The target is a chemoreceptor zinc-binding protein from Spirosoma.

Target sequence: MHCRKNDPHRVEQRTGQEDLLAYWLTAIAEFHSLHTQLSDCLAVHNHSLTSSPETAQWIGQCSVRQVKTLIATMHNELEALLNDANQFERLTKREGYEQLATHVNHVRHLNQQAKTLLCLASLPTG

Starting binder sequence: SKIIIEVLDKIIKFLLKKLRDNPEDESWIKILRQAVRTRYIYVNGTEYSPEQEKEIEKELDELLEKVKKEKQ

Predicted structure:
């Protein structure tokens, strides 16, 4: 069985600086797409509010509060990335590798949370 | 949003330094391409189409040509 399913909590076994940077770039591009999808999902929900107060708190099977919280968390994590910006210039050091790997795993974790909420949001409310 | 573009620009600068000594290194060129693509997504706010892919490759070619001129 060669099919490797989702394993968003682990970085690939390859350890080169090139591999980690490529993983980070992939994760960051996906992060943008998912943040946009969550934001669009919330915007569509808010625009179509003609339902009861009880159902207005839900987008499918996921709460509006959960979506808003994750959007804010993803935004705040971009700001944290800036605080580490000098560390990318130090990527040739072992400490830089560990920090980059930690960053990749954190971004992938947020991406998985976003995928989960988008999946729940696509289900019938009820 | 401009924050991640600044980080991506720093990464692109780093990659161009790596390519200055060896401009034909396909491993670093692939990563540079990926960085340029990711930056394009953040700047334009959209996933890219075939037409936008051509724009991205044009930007990459311009960066690589600049590296070759600076090596000379």
């Amino acid at each position: 069985m060669h099919c490797r399913k989702n394993d968003p909590h682990r970085v690939e076994q390859r350890t080169g600086q090139e591999d980690l940077l490529a993983y980070w770039l992939t994760a960051i591009a996906e992060f943008h797409s998912l943040h946009t999808q969550l934001s669009d999902c919330l915007a569509v929900h808010n625009h179509s509010l003609t339902s009861s107060p009880e159902t207005a708190q839900w987008i499918g099977q996921c709460s509006v509060r959960q979506v808003k919280t994750l959007i804010a968390t993803m935004h705040n994590e971009l700001e944290a990335l800036l605080n580490d910006a000098n560390q990318f210039e130090r990527l040739t050091k072992r400490e830089g590798y560990e920090q980059l790997a930690t960053h990749v795993n954190h971004v992938r974790h947020l991406n998985q949370q976003a995928k989960t909420l988008l999946c729940l949001a696509s289900l019938p409310t009820g | 949003s401009k924050i991640i573009i600044e980080v991506l620009d720093k990464i692109i600068k780093f990659l161009l330094k790596k390519l200055r000594d060896n401009p034909e290194d396909e491993s670093w060129i692939k990563i540079l391409r990926q960085a340029v693509r990711t930056r394009y997504i953040y700047v334009n706010g959209t996933e890219y189409s075939p037409e936008q892919e051509k724009e991205i490759e044009k930007e990459l070619d311009e960066l690589l040509e600049k590296v070759k001129k600076e090596k000379q």

All structures and outcomes below come from a structural model, so they are plausible predictions that no experiment has checked.

## Mutant 1: Y42->Q

With Y42->Q in binder helix 2, the modelled interface deteriorates sharply relative to the parent sequence, the best design so far. Y42 lies against target I28 and H32 and hydrogen-bonds to the I28 backbone. The mutant cannot be placed reliably, suggesting that glutamine cannot replace the ring and its hydroxyl.

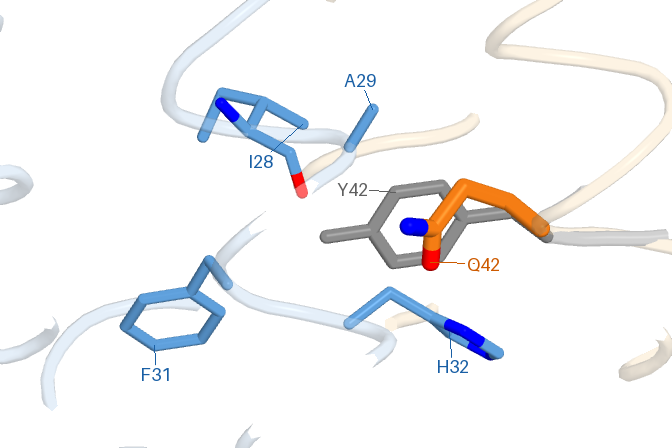
Y42->Q overlaid on the parent's pose near target I28 and H32, with the old side chain gray, the new one orange and target residues blue. These views use one predicted model apiece and draw its polar contacts as dashes; the description keeps to bonds found in a majority of the models.

## Mutant 2: K10->R

K10->R, in helix 1, is far inferior by the score. Lysine grazes target N86 and E89, whereas arginine rests on A85. New contacts appear elsewhere, including a salt bridge from binder D25 to target R14, so the contacts do not explain the loss.

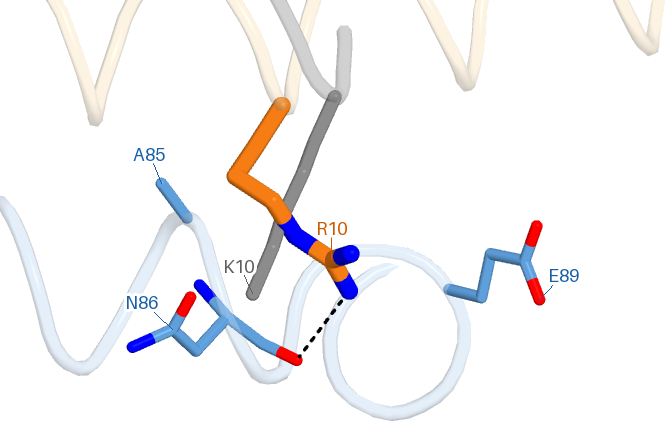
K10->R beside target A85, N86 and E89.

## Mutant 3: I3->A/I4->V

The helix 1 pair I3->A/I4->V scores about level with the parent sequence and is not kept. Binder A3 still meets target L82, while position 4 moves from target W24 and I28 to L78 and L82. Smaller nonpolar side chains appear adequate here.

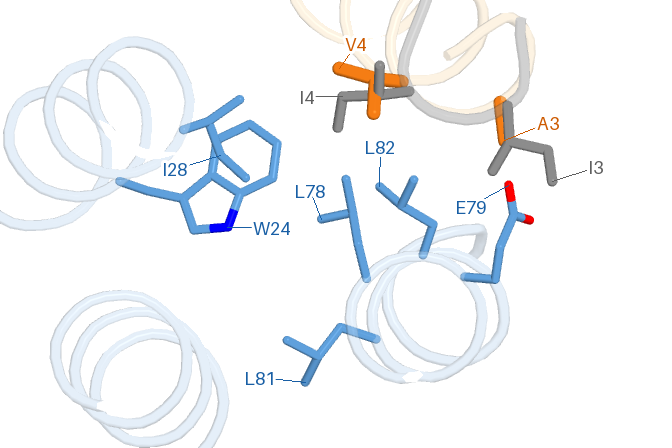
I3->A/I4->V among target W24, I28, L78 and L82.

## Mutant 4: E6->I

E6->I, in helix 1, is expected to give a much weaker binder. E6 has no lasting contact with the target, yet the mutant's binding position becomes uncertain. Replacing an exposed charge with a hydrophobic group may disfavor the binder's fold or orientation, but the contacts offer no explanation.

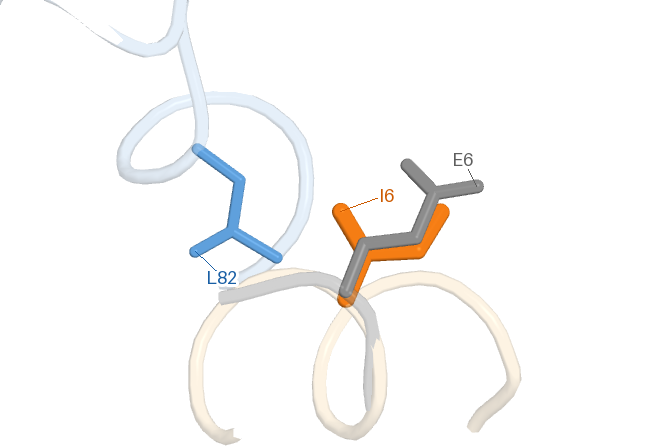
E6->I with target L82.

## Mutant 5: K10->R/E47->Q

Combining K10->R/E47->Q makes the modelled interface deteriorate greatly. Binder R10 hydrogen-bonds to target N86, which lysine only brushed, and binder I41 loses target H32. Loop position 47 has no stable partner before or after. K10->R also fares badly alone, so E47->Q need not be responsible.

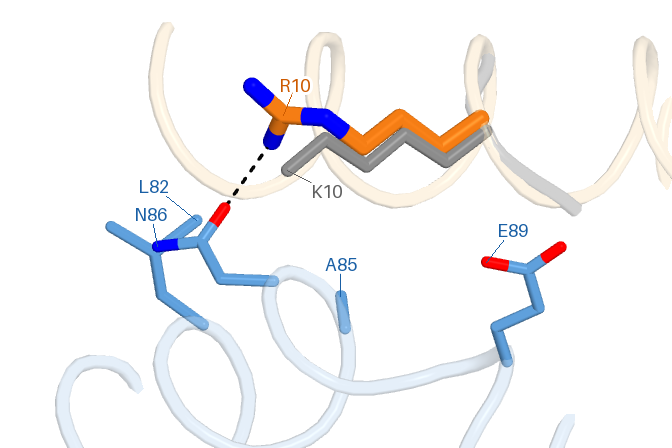
K10->R near target L82, A85, N86 and E89.

## Mutant 6: V7->M/E47->D

V7->M/E47->D is markedly inferior by the score. In helix 1, V7 sits against target W24 and L82, while binder E47 has no regular partner. No dependable binding position emerges for the mutant. The longer methionine may crowd that hydrophobic patch, although neither substitution is tested alone.

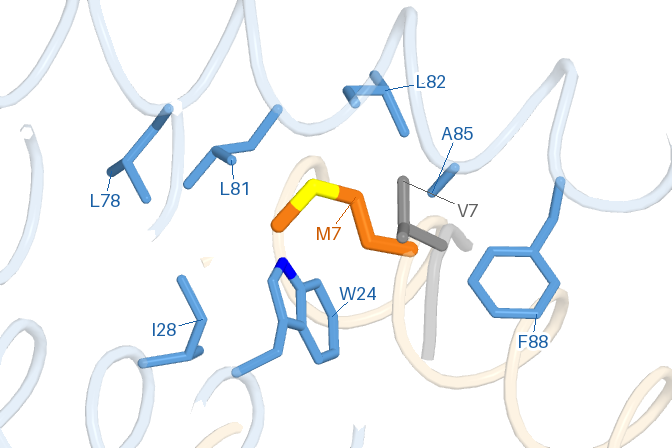
V7->M among target W24, L82, A85 and F88.

## Mutant 7: E47->W

The loop substitution E47->W is expected to weaken binding greatly. Neither side chain engages the target consistently, and elsewhere binder F14 and D25 gain contacts with target T92 and R14. These changes leave the result unexplained, though an exposed aromatic ring may be costly.

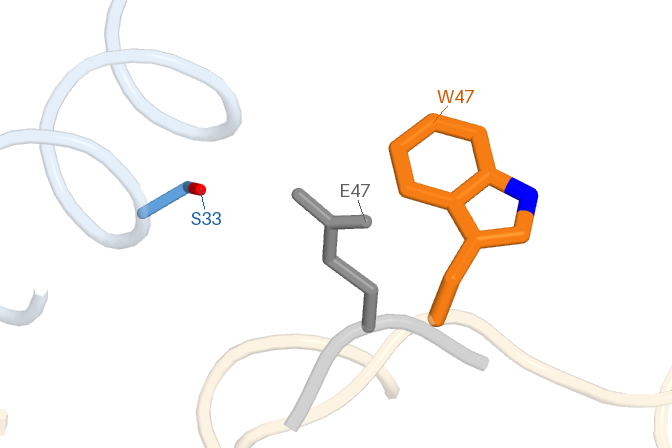
E47->W with target S33.

## Mutant 8: T38->V

With T38->V in helix 2, the modelled interface improves, and this mutant becomes the parent sequence. Threonine contacts target A29, while valine also reaches L25 and I28. Exchanging a hydroxyl for a methyl preserves the branched shape and probably suits this nonpolar surface better. Binder F14 also picks up target T92.

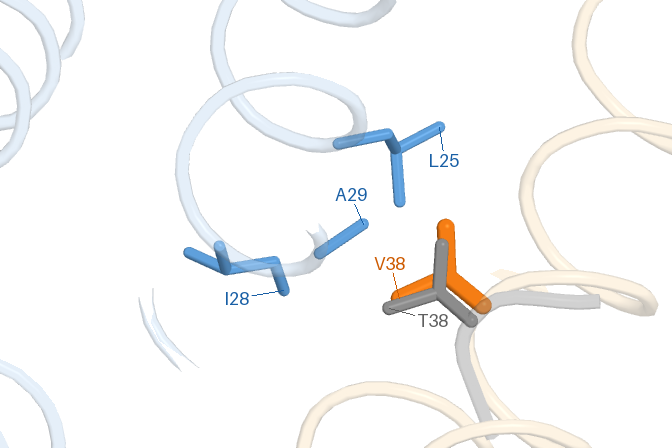
T38->V facing target L25, I28 and A29.

## Mutant 9: L8->F/F14->Y

L8->F/F14->Y, both in helix 1, is far inferior to the new parent sequence by the score. Binder L8 skims target W24, L25 and I28, and F8 settles against the latter two. Position 14 trades target L21 and T92 for F88. The contacts reveal neither a clear cause nor which substitution matters.

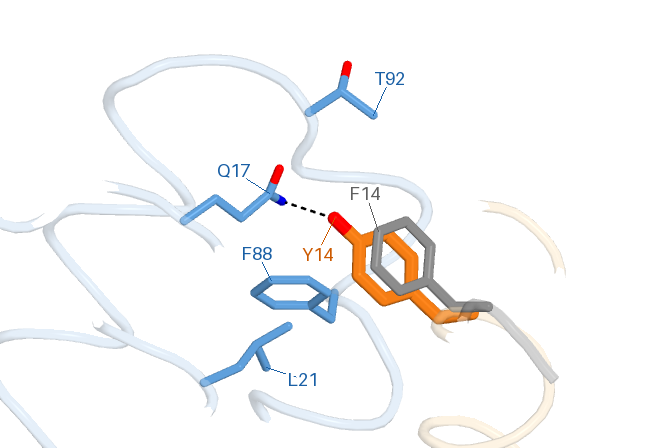
F14->Y near target L21, F88 and T92.

## Mutant 10: Q34->I/Y42->F

The helix 2 mutant Q34->I/Y42->F is expected to be a far weaker binder. In the parent sequence, Q34 hydrogen-bonds to target T26 and the A22 backbone, and Y42 to the target I28 backbone. Neither new side chain can make these bonds, which may be why the mutant has no reliable placement.

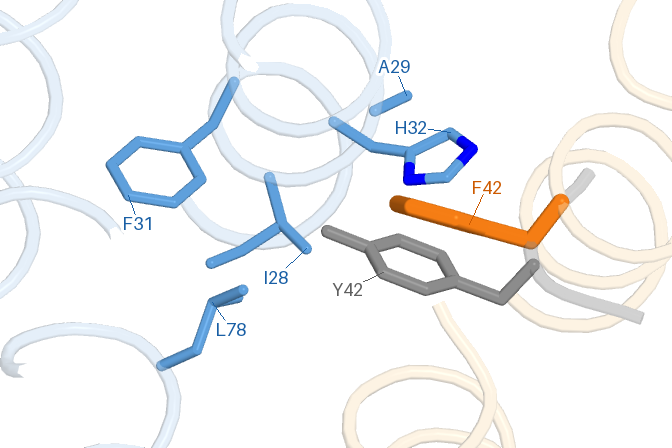
Y42->F beside target I28, F31 and H32.

## Mutant 11: V7->A

On substituting V7->A, the modelled interface deteriorates. Valine leans on target L82 and F88, but alanine hardly reaches them or W24. The shorter side chain probably leaves this hydrophobic patch underfilled.

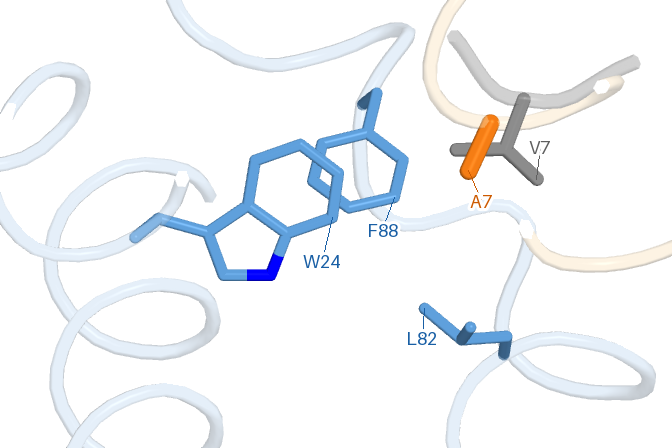
V7->A facing target W24, L82 and F88.

## Mutant 12: L8->Q

L8->Q is greatly inferior by the score. Leucine makes only light contact with target W24, L25 and I28, yet with glutamine the binder's placement is uncertain. L8 may help hold the binder's helices together, a role a polar amide would fill poorly.

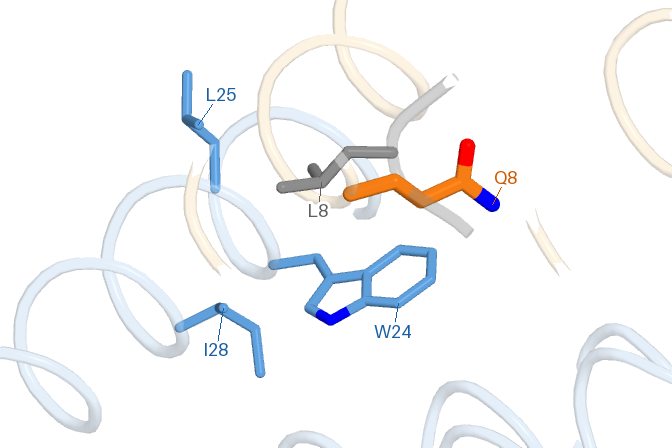
L8->Q near target W24, L25 and I28.

## Mutant 13: I3->K/G45->N

I3->K/G45->N is expected to be a stronger binder and becomes the parent sequence. Binder K3 keeps isoleucine's contact with target L82 and adds a salt bridge to E79 and a hydrogen bond to N83. Lysine's hydrocarbon stem and charged tip seem suited to this mixed surface. In the loop, N45 hydrogen-bonds to target H32, which glycine scarcely met. Either substitution, or both, could supply the gain.

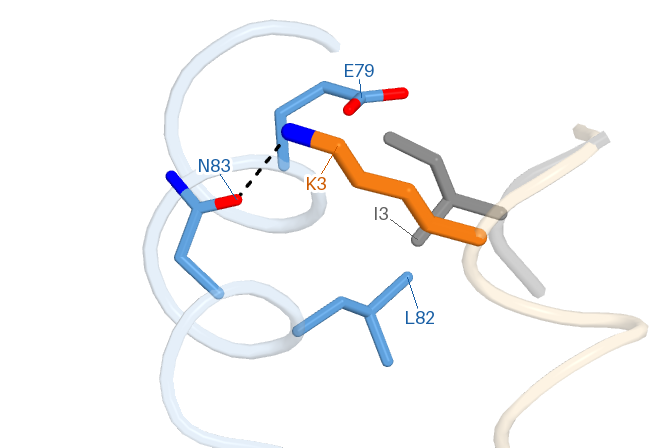
I3->K beside target E79, L82 and N83.

## Mutant 14: S27->T

S27->T, in helix 2, leaves the score essentially unchanged and is not adopted. Threonine makes fuller contact with target E18 than serine does, but binder Q34 loses its hydrogen bonds to target A22 and T26. The effects may cancel.

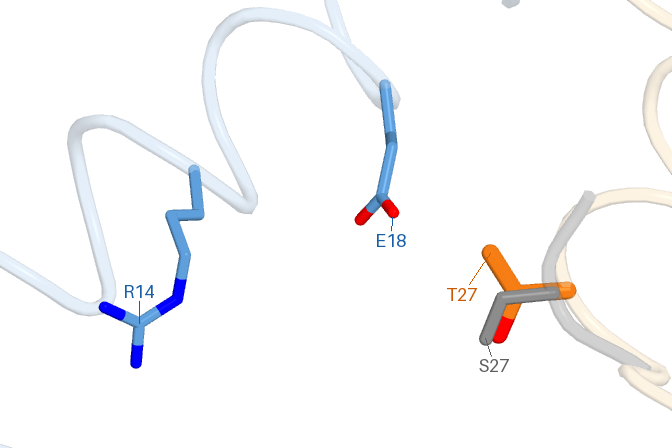
S27->T with target R14 and E18.

## Mutant 15: I4->V/I11->A

The helix 1 mutant I4->V/I11->A is expected to bind about as well as the parent sequence, which stays. Position 4 gives up target W24 and I28 for L78 while keeping L82. Position 11 loses target L21 but retains W24 and F88. New contacts from binder L8, K10 and F14 may compensate for the lost bulk.

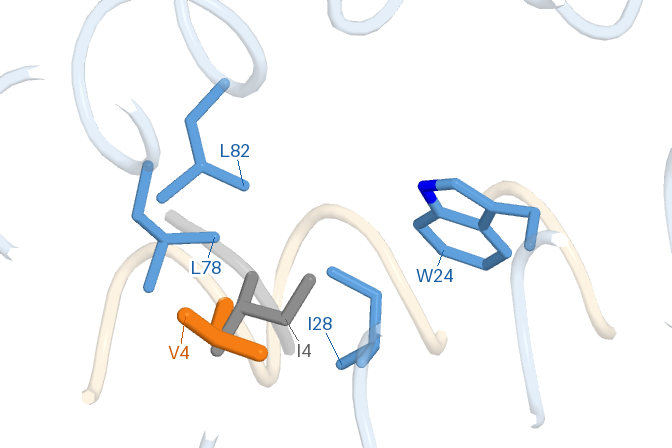
I4->V among target W24, I28, L78 and L82.

## Mutant 16: F14->Q/E47->P

F14->Q/E47->P is comparable by the score and is not carried forward. Binder F14 rests on target L91, whereas Q14 hydrogen-bonds to target T92 and the backbone of F88 and E89. Proline drops glutamate's faint contact with target S33 and T36. Binder K18 gains a hydrogen bond to the target T92 backbone while binder Q34 loses its own, so gains and losses may balance.

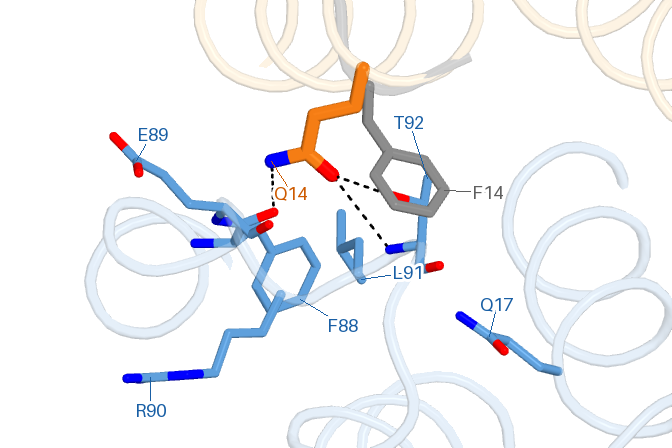
F14->Q near target F88, E89, L91 and T92.

## Mutant 17: D25->N

With the loop substitution D25->N, the modelled interface is about as good as before, and the parent sequence is retained. Aspartate forms a salt bridge with target R14 but lies near the like-charged E18. Neutral asparagine only brushes E18, probably giving up attraction and repulsion together.

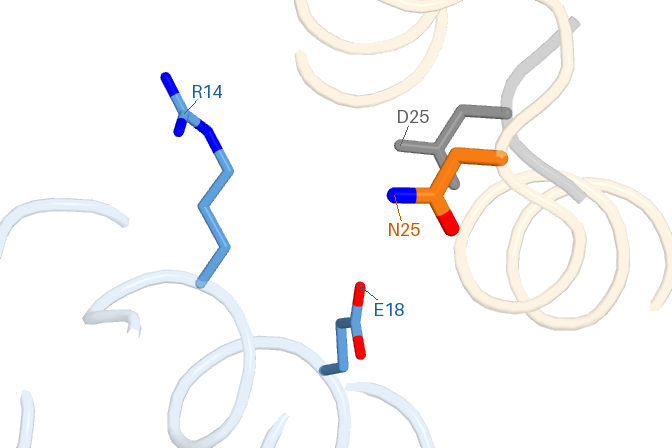
D25->N beside target R14 and E18.

## Mutant 18: L8->E/V38->D

Under L8->E/V38->D, the modelled interface deteriorates severely. Binder L8 covers target I28 and binder V38 covers L25 and I28, but the acidic replacements make only glancing contact. The binder shifts, and its I4 loses target W24 and L82. The cost of burying charge against a nonpolar surface is a likely cause.

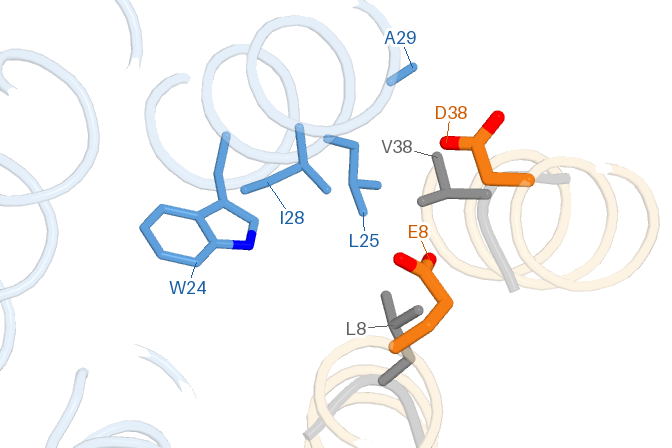
L8->E/V38->D facing target W24, L25, I28 and A29.

## Final design

The best design overall is mutant 13, which carries I3->K/T38->V/G45->N. It is superior to the starting binder by the score, and its interface is predicted with confidence.

Final binder sequence: SKKIIEVLDKIIKFLLKKLRDNPEDESWIKILRQAVRVRYIYVNNTEYSPEQEKEIEKELDELLEKVKKEKQ

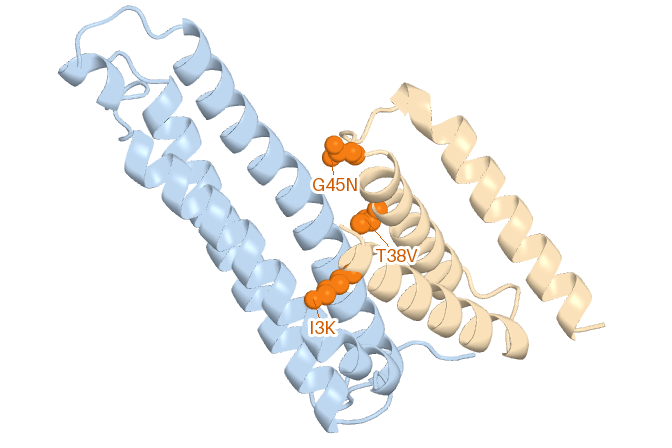
The final complex, with the target pale blue, the binder pale orange and the side chains of I3->K/T38->V/G45->N as orange spheres.

## What this target wants from a binder

The predictions favor nonpolar coverage of target L21, W24, L25, I28, L82 and F88 by binder positions 4, 7, 8, 11 and 38. Valine is preferred at 7 and 38 and leucine at 8, while 4 and 11 tolerate smaller residues. Tyrosine is favored at 42, where it offers both a ring and a hydrogen bond to target I28.

Around this patch, the predictions favor polar partners: binder K3 for target E79 and N83, together with binder N45 for target H32. Binder Q34 adds hydrogen bonds, though some mutants lose them at no net cost.

Changes to avoid are polar or acidic residues at binder positions 8 and 38, alanine at 7 and glutamine at 42. E6->I, K10->R and E47->W are also strongly disfavored, so a position with little target contact is not necessarily free to change.